The target is the ATP-dependent Clp protease ATP-binding subunit ClpA from Actinomycetospora.

Target sequence: MRLTSRSSRSLDLARSEAVGLGAEGIGTAHLLLGLVREGRERADPLLADVDPERVRGLLPMRVPDGGSLPLTPGAAAALTVAARDVGGARVDVAHLLAAVLTHPSSDAVGVLERLGIDPGHLWARARSVASAPIPLLVRP

Starting minibinder sequence: DDDDDDDDDDDDDDLLELLYEFVLKHMKSKGEIERLQRAYNDYRKDPNSRHNRQALFDVISELFDKLPDFFYAD

Computed backbone of the complex, before any changes:
């Protein structure tokens, strides 16, 4: 299984944000931040109402110490769920968004709640997009 | 849908690397560690093979379910 170009970009952004914030690992909140940043680059209506600066402002900040970051258990679970969901197809941004919002105790869910964004609604919208057929004439 | 809308053929496969490292770090059984490492080594021989990528993920996915329950903590 593979990531689409959009999902790969989102993961790269999540890693960059986690590094810049001095995190000990790439968590579901960093995955959310990467998805939101990528979605803004694409003007994706799925993510249009989530402000990446407000998301980042809710995440812990430490002095960065360099080095590569592992996944947190929550992020590993979310990525595993997304990869299972596609059954060998490519994991797209809607699959990732739905996966990080699946468990109610995920940090991504908590961030959305603090921003006043309904995580269940966003999850349902992500699931709707993830279940849609890939358009024949669209490139990522 | 015959147009691969992700025509990126570069081997930028950070997902499998990240999941591999996570499971390897937390797996305690020597036999399961060796099984995971064999699947990873086979994948590295031809990382663009859809079969090799799926075979590695199948092992990762199975072993992930054997790890302690983390309740999605970050």
């Amino acid at each position: 299984m593979r990531l689409t170009s959009r999902s790969s970009r989102s993961l790269d952004l999540a890693r960059s944000e986690a590094v810049g914030l001095g995190a000990e690992g790439i968590g579901t909140a960093h995955l959310l931040l990467g998805l939101v940043r990528e979605g803004r680059e694409r003007a994706d209506p799925l993510l249009a109402d989530v402000d990446p600066e407000r998301v980042r402002g809710l995440l812990p900040m430490r002095v960065p110490d360099g080095g590569s970051l592992p996944l947190t258990p929550g992020a590993a679970a979310a990525l595993t769920v997304a990869a299972r969901d596609v059954g060998g197809a490519r994991v797209d941004v809607a699959h990732l968004l739905a996966a990080v919002l699946t468990h109610p105790s995920s940090d991504a869910v908590g961030v959305l709640e603090r921003l006043g964004i309904d995580p269940g609604h966003l999850w349902a919208r992500a699931r709707s997009v993830a279940s849609a057929p890939i358009p024949l004439l669209v490139r990522p | 849908d015959d147009d691969d809308d992700d025509d990126d053929d570069d081997d930028d496969d950070d997902l499998l690397e990240l999941l591999y490292e996570f499971v390897l770090k937390h797996m305690k059984s020597k036999g399961e560690i060796e099984r995971l490492q064999r699947a990873y080594n086979d994948y590295r021989k031809d990382p663009n093979s859809r079969h090799n990528r799926q075979a590695l993920f199948d092992v990762i996915s199975e072993l992930f379910d054997k790890l302690p329950d983390f309740f999605y903590a970050d």

All structures and effects on binding here are computed predictions, presumably reasonable guesses but not measurements.

Design 1 makes Asp1Val, Leu15Ile and Arg53Tyr in the starting binder, which is the template until a design improves on it. Together they are predicted to reduce affinity greatly. Binder Ile15 keeps target Leu3 and Leu79 but loses Met1, and Tyr53 lacks the arginine's hydrogen bond to the Met1 backbone. Position 1 has no lasting contact. The binder shifts, and its Asp14 loses a salt bridge to target Arg15. A looser hold on the target's N-terminus may be responsible.

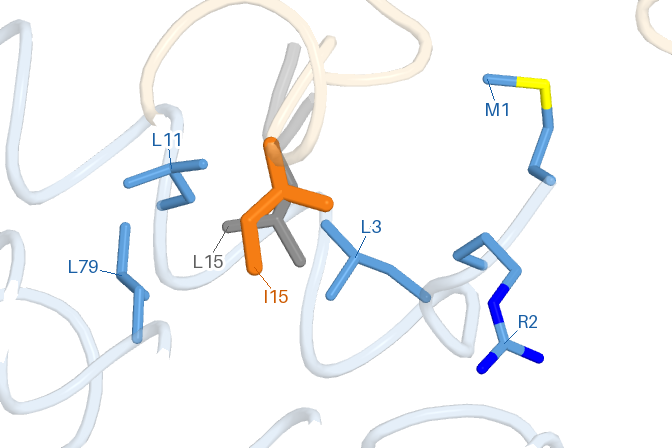
Leu15Ile near target Met1, Leu3 and Leu79, with the old side chain gray, the new one orange and target residues blue. Each close-up shows one of several predicted models, with close polar atoms joined by dashes; only those that persist from model to model count as bonds in the text.

Design 2 combines Arg53Ser, Phe57Tyr and Tyr72Phe, which sharply weaken predicted binding. Binder Ser53 gives up target Met1 and Arg2, while Tyr57 keeps Met1 and Ala83 but loses Thr80 and Arg84. Binder Phe72 trades target Gly74 and His103 for Pro73. A shortened side chain at 53 and a hydroxyl added to a packed ring at 57 could both hurt.

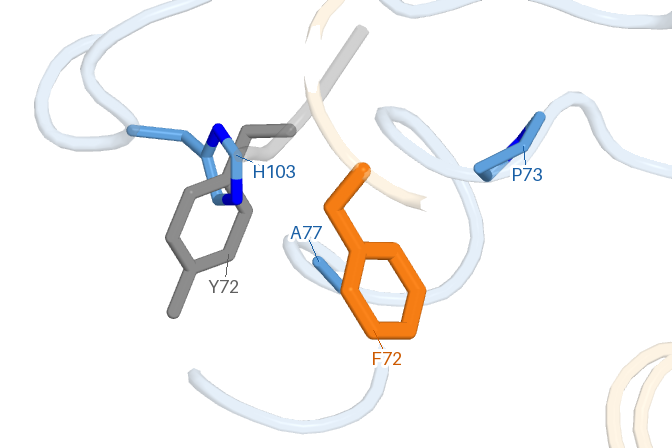
Tyr72Phe near target Pro73, Ala77 and His103, with the old binder laid onto the new pose.

Design 3 carries Asp5Gln, Arg50Tyr and Asp74Glu, and one would expect it to bind more weakly than the template. Binder Arg50 hydrogen-bonds to the backbone of target Gly88, and binder Asp74 to target Thr72. Neither replacement finds a stable partner, which may explain the decline. Position 5 stays out of the interface.

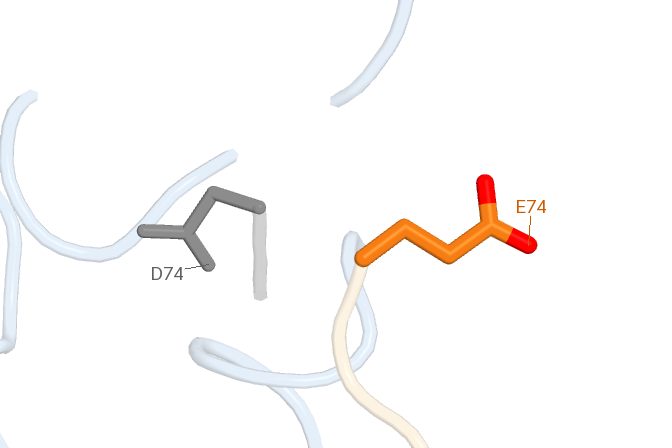
Asp74Glu, with the old binder laid onto the new pose.

With Asp4Glu and Arg50Ser in place in design 4, predicted binding falls. Position 4 has no regular partner either way, and serine is presumably too short to reach target Gly88. No other contact changes, so losing binder Arg50 is the likelier cause.

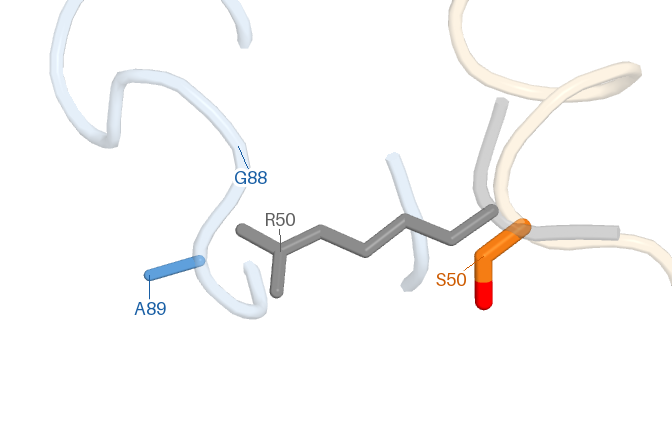
Arg50Ser near target Gly88 and Ala89.

Design 5, Asp1Asn with Leu16Tyr, is modelled as a strongly affinity-reducing change. Position 1 remains free. Binder Tyr16 lies against target Met1 as the leucine does and adds a hydrogen bond to its backbone, but binder Arg53 loses its own bond there and its packing with target Arg2. The larger ring may be displacing a more useful partner.

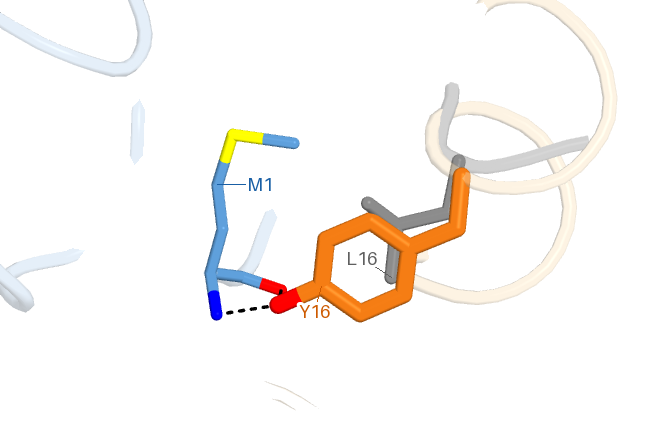
Leu16Tyr beside target Met1.

In design 6, Asp5Glu and Asp74Lys greatly weaken computed binding. Position 5 is still uninvolved. Binder Asp74 sits near the like charge of target Asp107, yet lysine forms no salt bridge there and holds only target Thr72, through a backbone hydrogen bond. Binder Asp14 also loses target Arg15. The long lysine may fit too poorly to benefit from its charge.

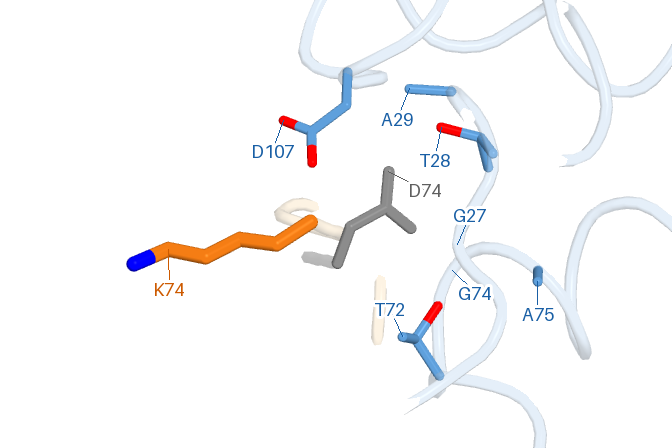
Asp74Lys near target Thr28, Thr72 and Asp107.

Design 7, with Leu15Ile and Asn48Lys, is expected to bind less tightly than the template. This time binder Ile15 keeps target Met1 and Leu3 but exchanges Leu79 for Leu11. Binder Lys48 loses the asparagine's hydrogen bond to target Arg2, an unattractive partner for a positive side chain. Either that loss or the altered branching at 15 could be the cost.

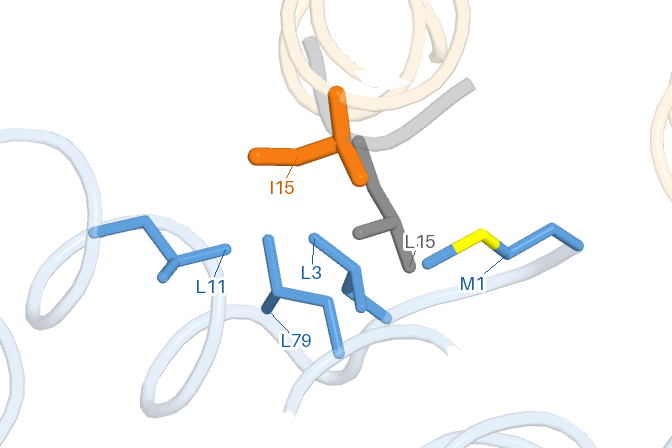
Leu15Ile among target Met1, Leu3, Leu11 and Leu79.

With Asp1Asn, Asp8Glu and Leu19Phe in design 8, predicted binding falls steeply. The binder cannot be placed reliably, so its new contacts are unknown. In the template, Asp1 is free, Asp8 only grazes the target, and Leu19 rests on target Ala76. Crowding by the bulkier ring is a plausible but unisolated cause.

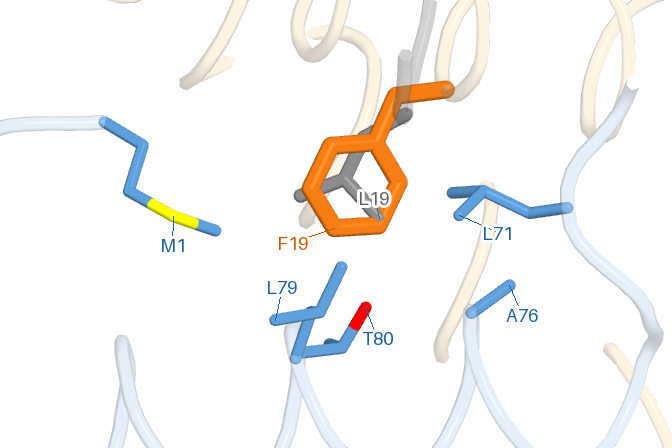
Leu19Phe near target Leu71, Ala76 and Leu79.

Design 9 pairs Asp5Asn with Phe22Tyr, a change computed to reduce affinity. Position 5 remains unengaged, and binder Tyr22 keeps target Pro73 and Ala76. Along the same helix, however, binder Leu18 loses target Leu71 and binder Leu19 moves from target Ala76 to Leu79. The salt bridge of binder Asp14 also goes. The added hydroxyl may nudge the helix out of place.

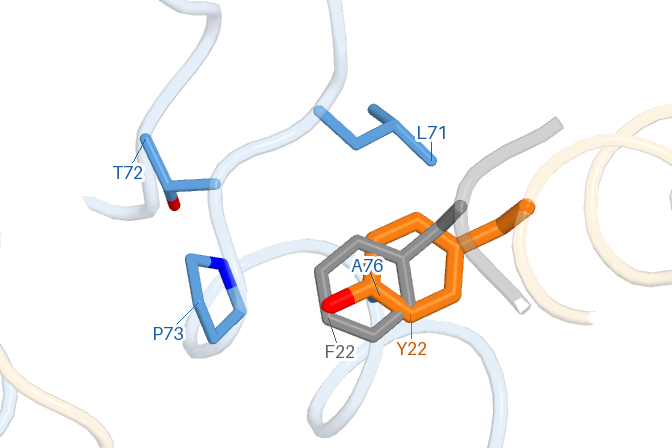
Phe22Tyr near target Leu71, Thr72, Pro73 and Ala76.

In design 10, Asp12Ser, Leu15Arg and Leu18Lys severely weaken predicted binding, and no dependable arrangement of the complex emerges. In the template, Asp12 only brushes target Ser8, but Leu15 covers target Met1, Leu3 and Leu79, and Leu18 covers target Leu11 and Leu71. Burying charges against this hydrophobic patch is probably too costly.

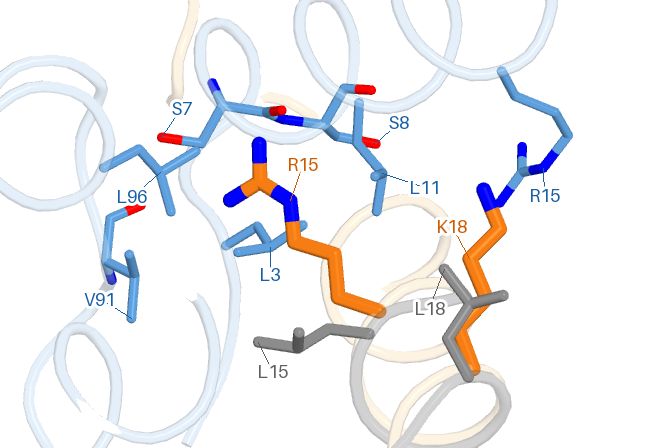
Leu15Arg and Leu18Lys near target Leu3, Leu11 and Arg15, with the variant laid onto the earlier design's pose.

Design 11 introduces Asp10Phe, Asp14Tyr and Phe71Trp, and one would expect it to bind about as tightly as the template, which stays. From previously unengaged positions, Phe10 reaches target Ser8, Leu11, Asp12 and Arg15, and Trp71 reaches target Gly74, Ala77, Ala78 and His103. Binder Tyr14 replaces the salt bridge to Arg15 with packing. The pose shifts and binder Arg53 releases target Met1 and Arg2, so gains and losses may cancel.

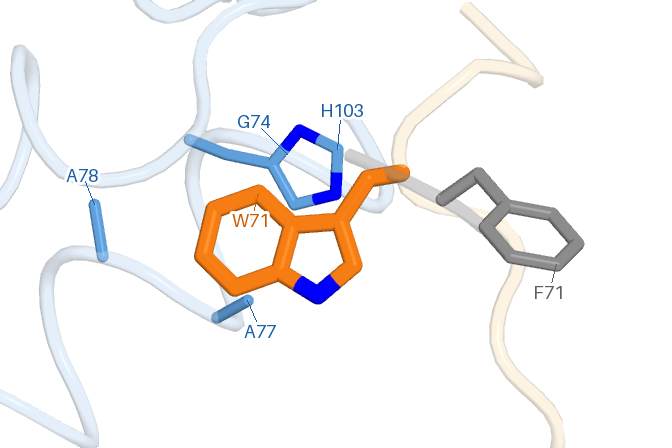
Phe71Trp near target Gly74, Ala77, Ala78 and His103.

With Asp5Glu and Tyr72Met in design 12, predicted binding stays roughly level, and the template is kept. Binder Tyr72 lies against target Gly74, Ala77 and His103, whereas methionine only skims Pro73, so the ring appears dispensable. Binder Glu5 again has no partner, and its apparent harmlessness points toward Asp74Lys as the trouble in design 6.

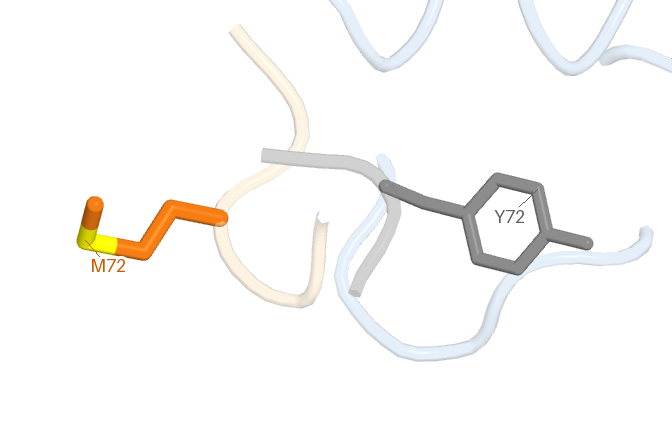
Tyr72Met, with the old binder laid onto the new pose.

Design 13, combining Asp8Ile, Phe64Met and Tyr72Leu, is predicted to enhance affinity and becomes the template. Binder Met64 covers the same target Ala76, Ala77 and Thr80 as the phenylalanine. Binder Leu72 keeps only Ala77, and position 8 goes from grazing target Arg2 and Ser5 to grazing Arg90. These contacts do not explain the gain. Flexible methionine may settle better over small side chains, but no edit can be credited alone.

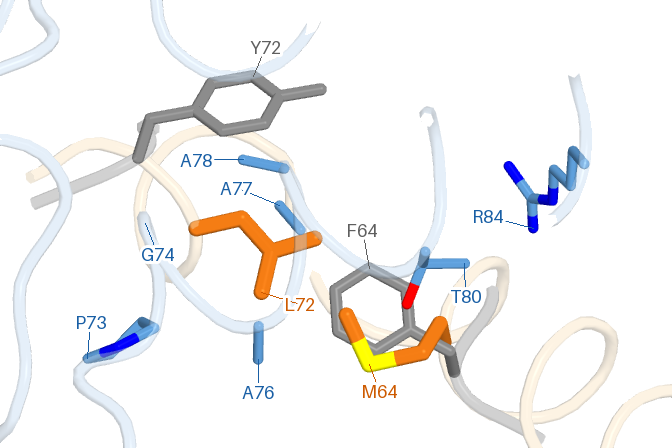
Phe64Met and Tyr72Leu near target Pro73, Ala76, Ala77 and Thr80.

In design 14, Leu18Ile and Asp65Met greatly weaken modelled binding. Binder Ile18 keeps target Leu71 but loses Leu11, and uncharged Met65 cannot replace the salt bridge to target Arg84. Binder Leu15 and Leu16 also stop packing against target Met1, and binder Asp14 loses its salt bridge. New backbone hydrogen bonds to the target's N-terminus apparently do not compensate.

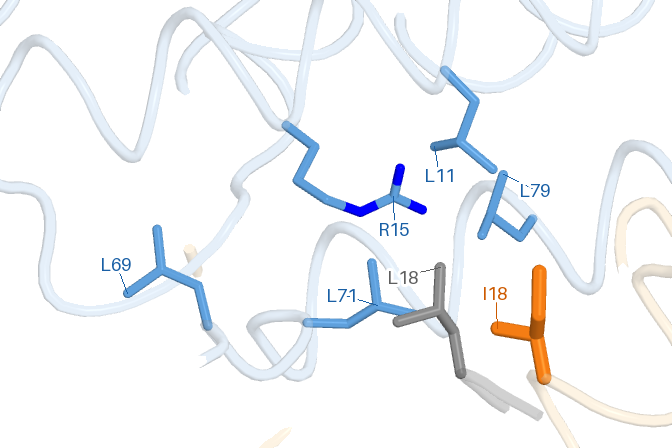
Leu18Ile near target Leu11, Leu69 and Leu71.

Design 15, with Leu16Lys and Leu19Ala, is expected to bind far more weakly than the template, and its placement is uncertain. In the template, Leu16 rests on target Met1, and Leu19 on target Leu71 and Ala76. Adding a charge at one site and cutting back the other probably undermines the helix's hydrophobic face.

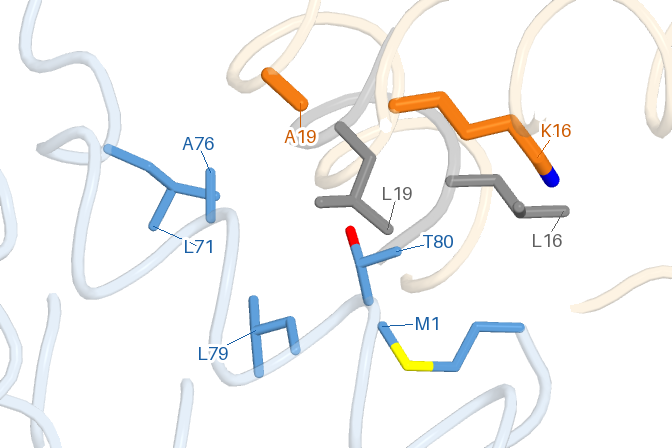
Leu19Ala and Leu16Lys near target Met1, Leu71 and Ala76.

With Asp7Ala and Asp74Gly in design 16, predicted binding rises, and both edits join the template. Position 7 has no lasting contact before or after. In the outgoing template, Asp74 hydrogen-bonds to target Thr28 and Thr72 and to nearby backbone, but sits close to the negative target Asp107. Binder Gly74 bonds through its backbone to Thr28 and the Asp107 backbone, plausibly anchoring the terminus without side-chain repulsion or bulk.

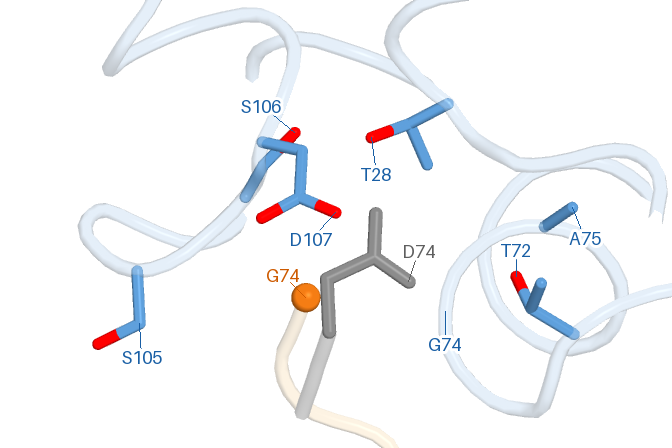
Asp74Gly near target Thr28, Thr72 and Asp107.

Design 17, Arg53Glu with Gln54Trp, is a predicted affinity-reducing change. Binder Glu53 still hydrogen-bonds to the backbone of target Met1 but loses Arg2, despite their opposite charges. Position 54 remains marginal. Binder Asp13, Asp14 and Leu15 lose interactions with target Leu3, Arg15 and Met1 respectively, so the cost may lie in disturbing that stretch.

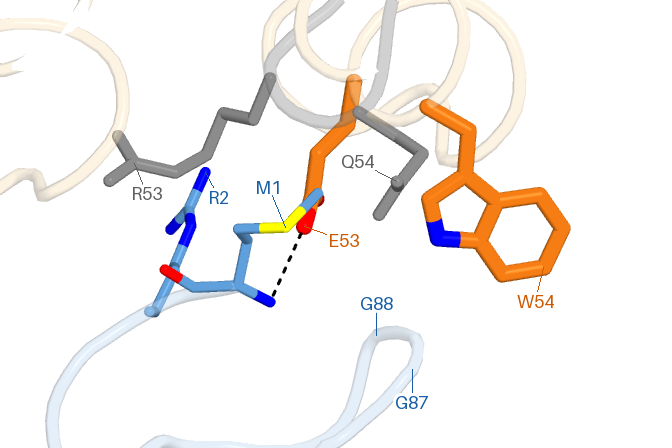
Arg53Glu and Gln54Trp near target Met1, Arg2, Gly87 and Gly88.

In design 18, Asp11Thr and Gly74Asn sharply weaken predicted binding. Binder Thr11 gains a hydrogen bond to target Ser8, but Asn74 loses the glycine's backbone bonds and makes only glancing contact. Binder Asp13 also loses its bond to target Leu3, and binder Leu18 leaves target Leu11. Since asparagine is neutral, removing the side-chain charge at 74 seems insufficient unless the terminus stays anchored.

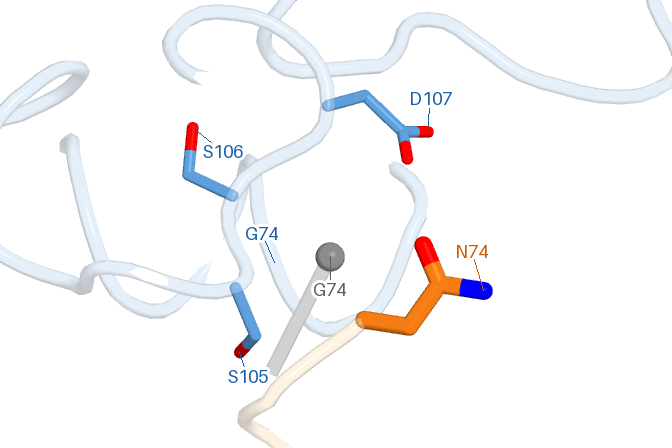
Binder Gly74Asn near target Ser105, Ser106 and Asp107.

The best predicted binder is design 16, which carries Asp7Ala, Asp8Ile, Phe64Met, Tyr72Leu and Asp74Gly and has a confidently modelled interface.

Final sequence: DDDDDDAIDDDDDDLLELLYEFVLKHMKSKGEIERLQRAYNDYRKDPNSRHNRQALFDVISELMDKLPDFFLAG

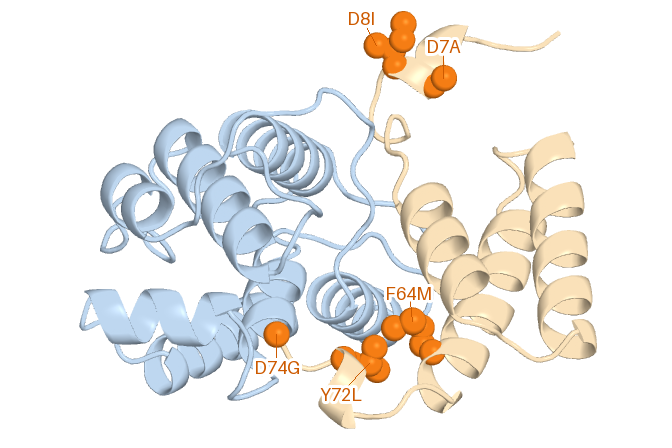
The final complex, with the target pale blue, the binder pale orange and side chains that differ from the start as orange spheres.

Against this target, the predictions favor a hydrophobic helix face, binder Leu15, Leu16, Leu18, Leu19 and Phe22, laid over target Met1, Leu3, Leu11, Leu71, Pro73, Ala76 and Leu79. Every design that changes charge, size or branching on this face fares worse, although each carries more than one edit. Binder Phe57 and Met64 extend the nonpolar cover along the target helix from Ala76 to Arg84.

Around that core, the predictions favor keeping the polar links: binder Asp14 and Asp65 with target Arg15 and Arg84, and binder Asn48 and Arg53 with target Arg2 and Met1. Arginine also seems preferable at binder position 50, though its bond to target Gly88 is not a steady feature of the final complex. In the binder's tail, position 72 needs no aromatic ring, and 74 does best as a glycine bonded through its backbone, while designs with glutamate, lysine or asparagine there lose ground. The predictions give no support to reversing a charge merely because a like charge is near, or to adding contacts that displace existing ones.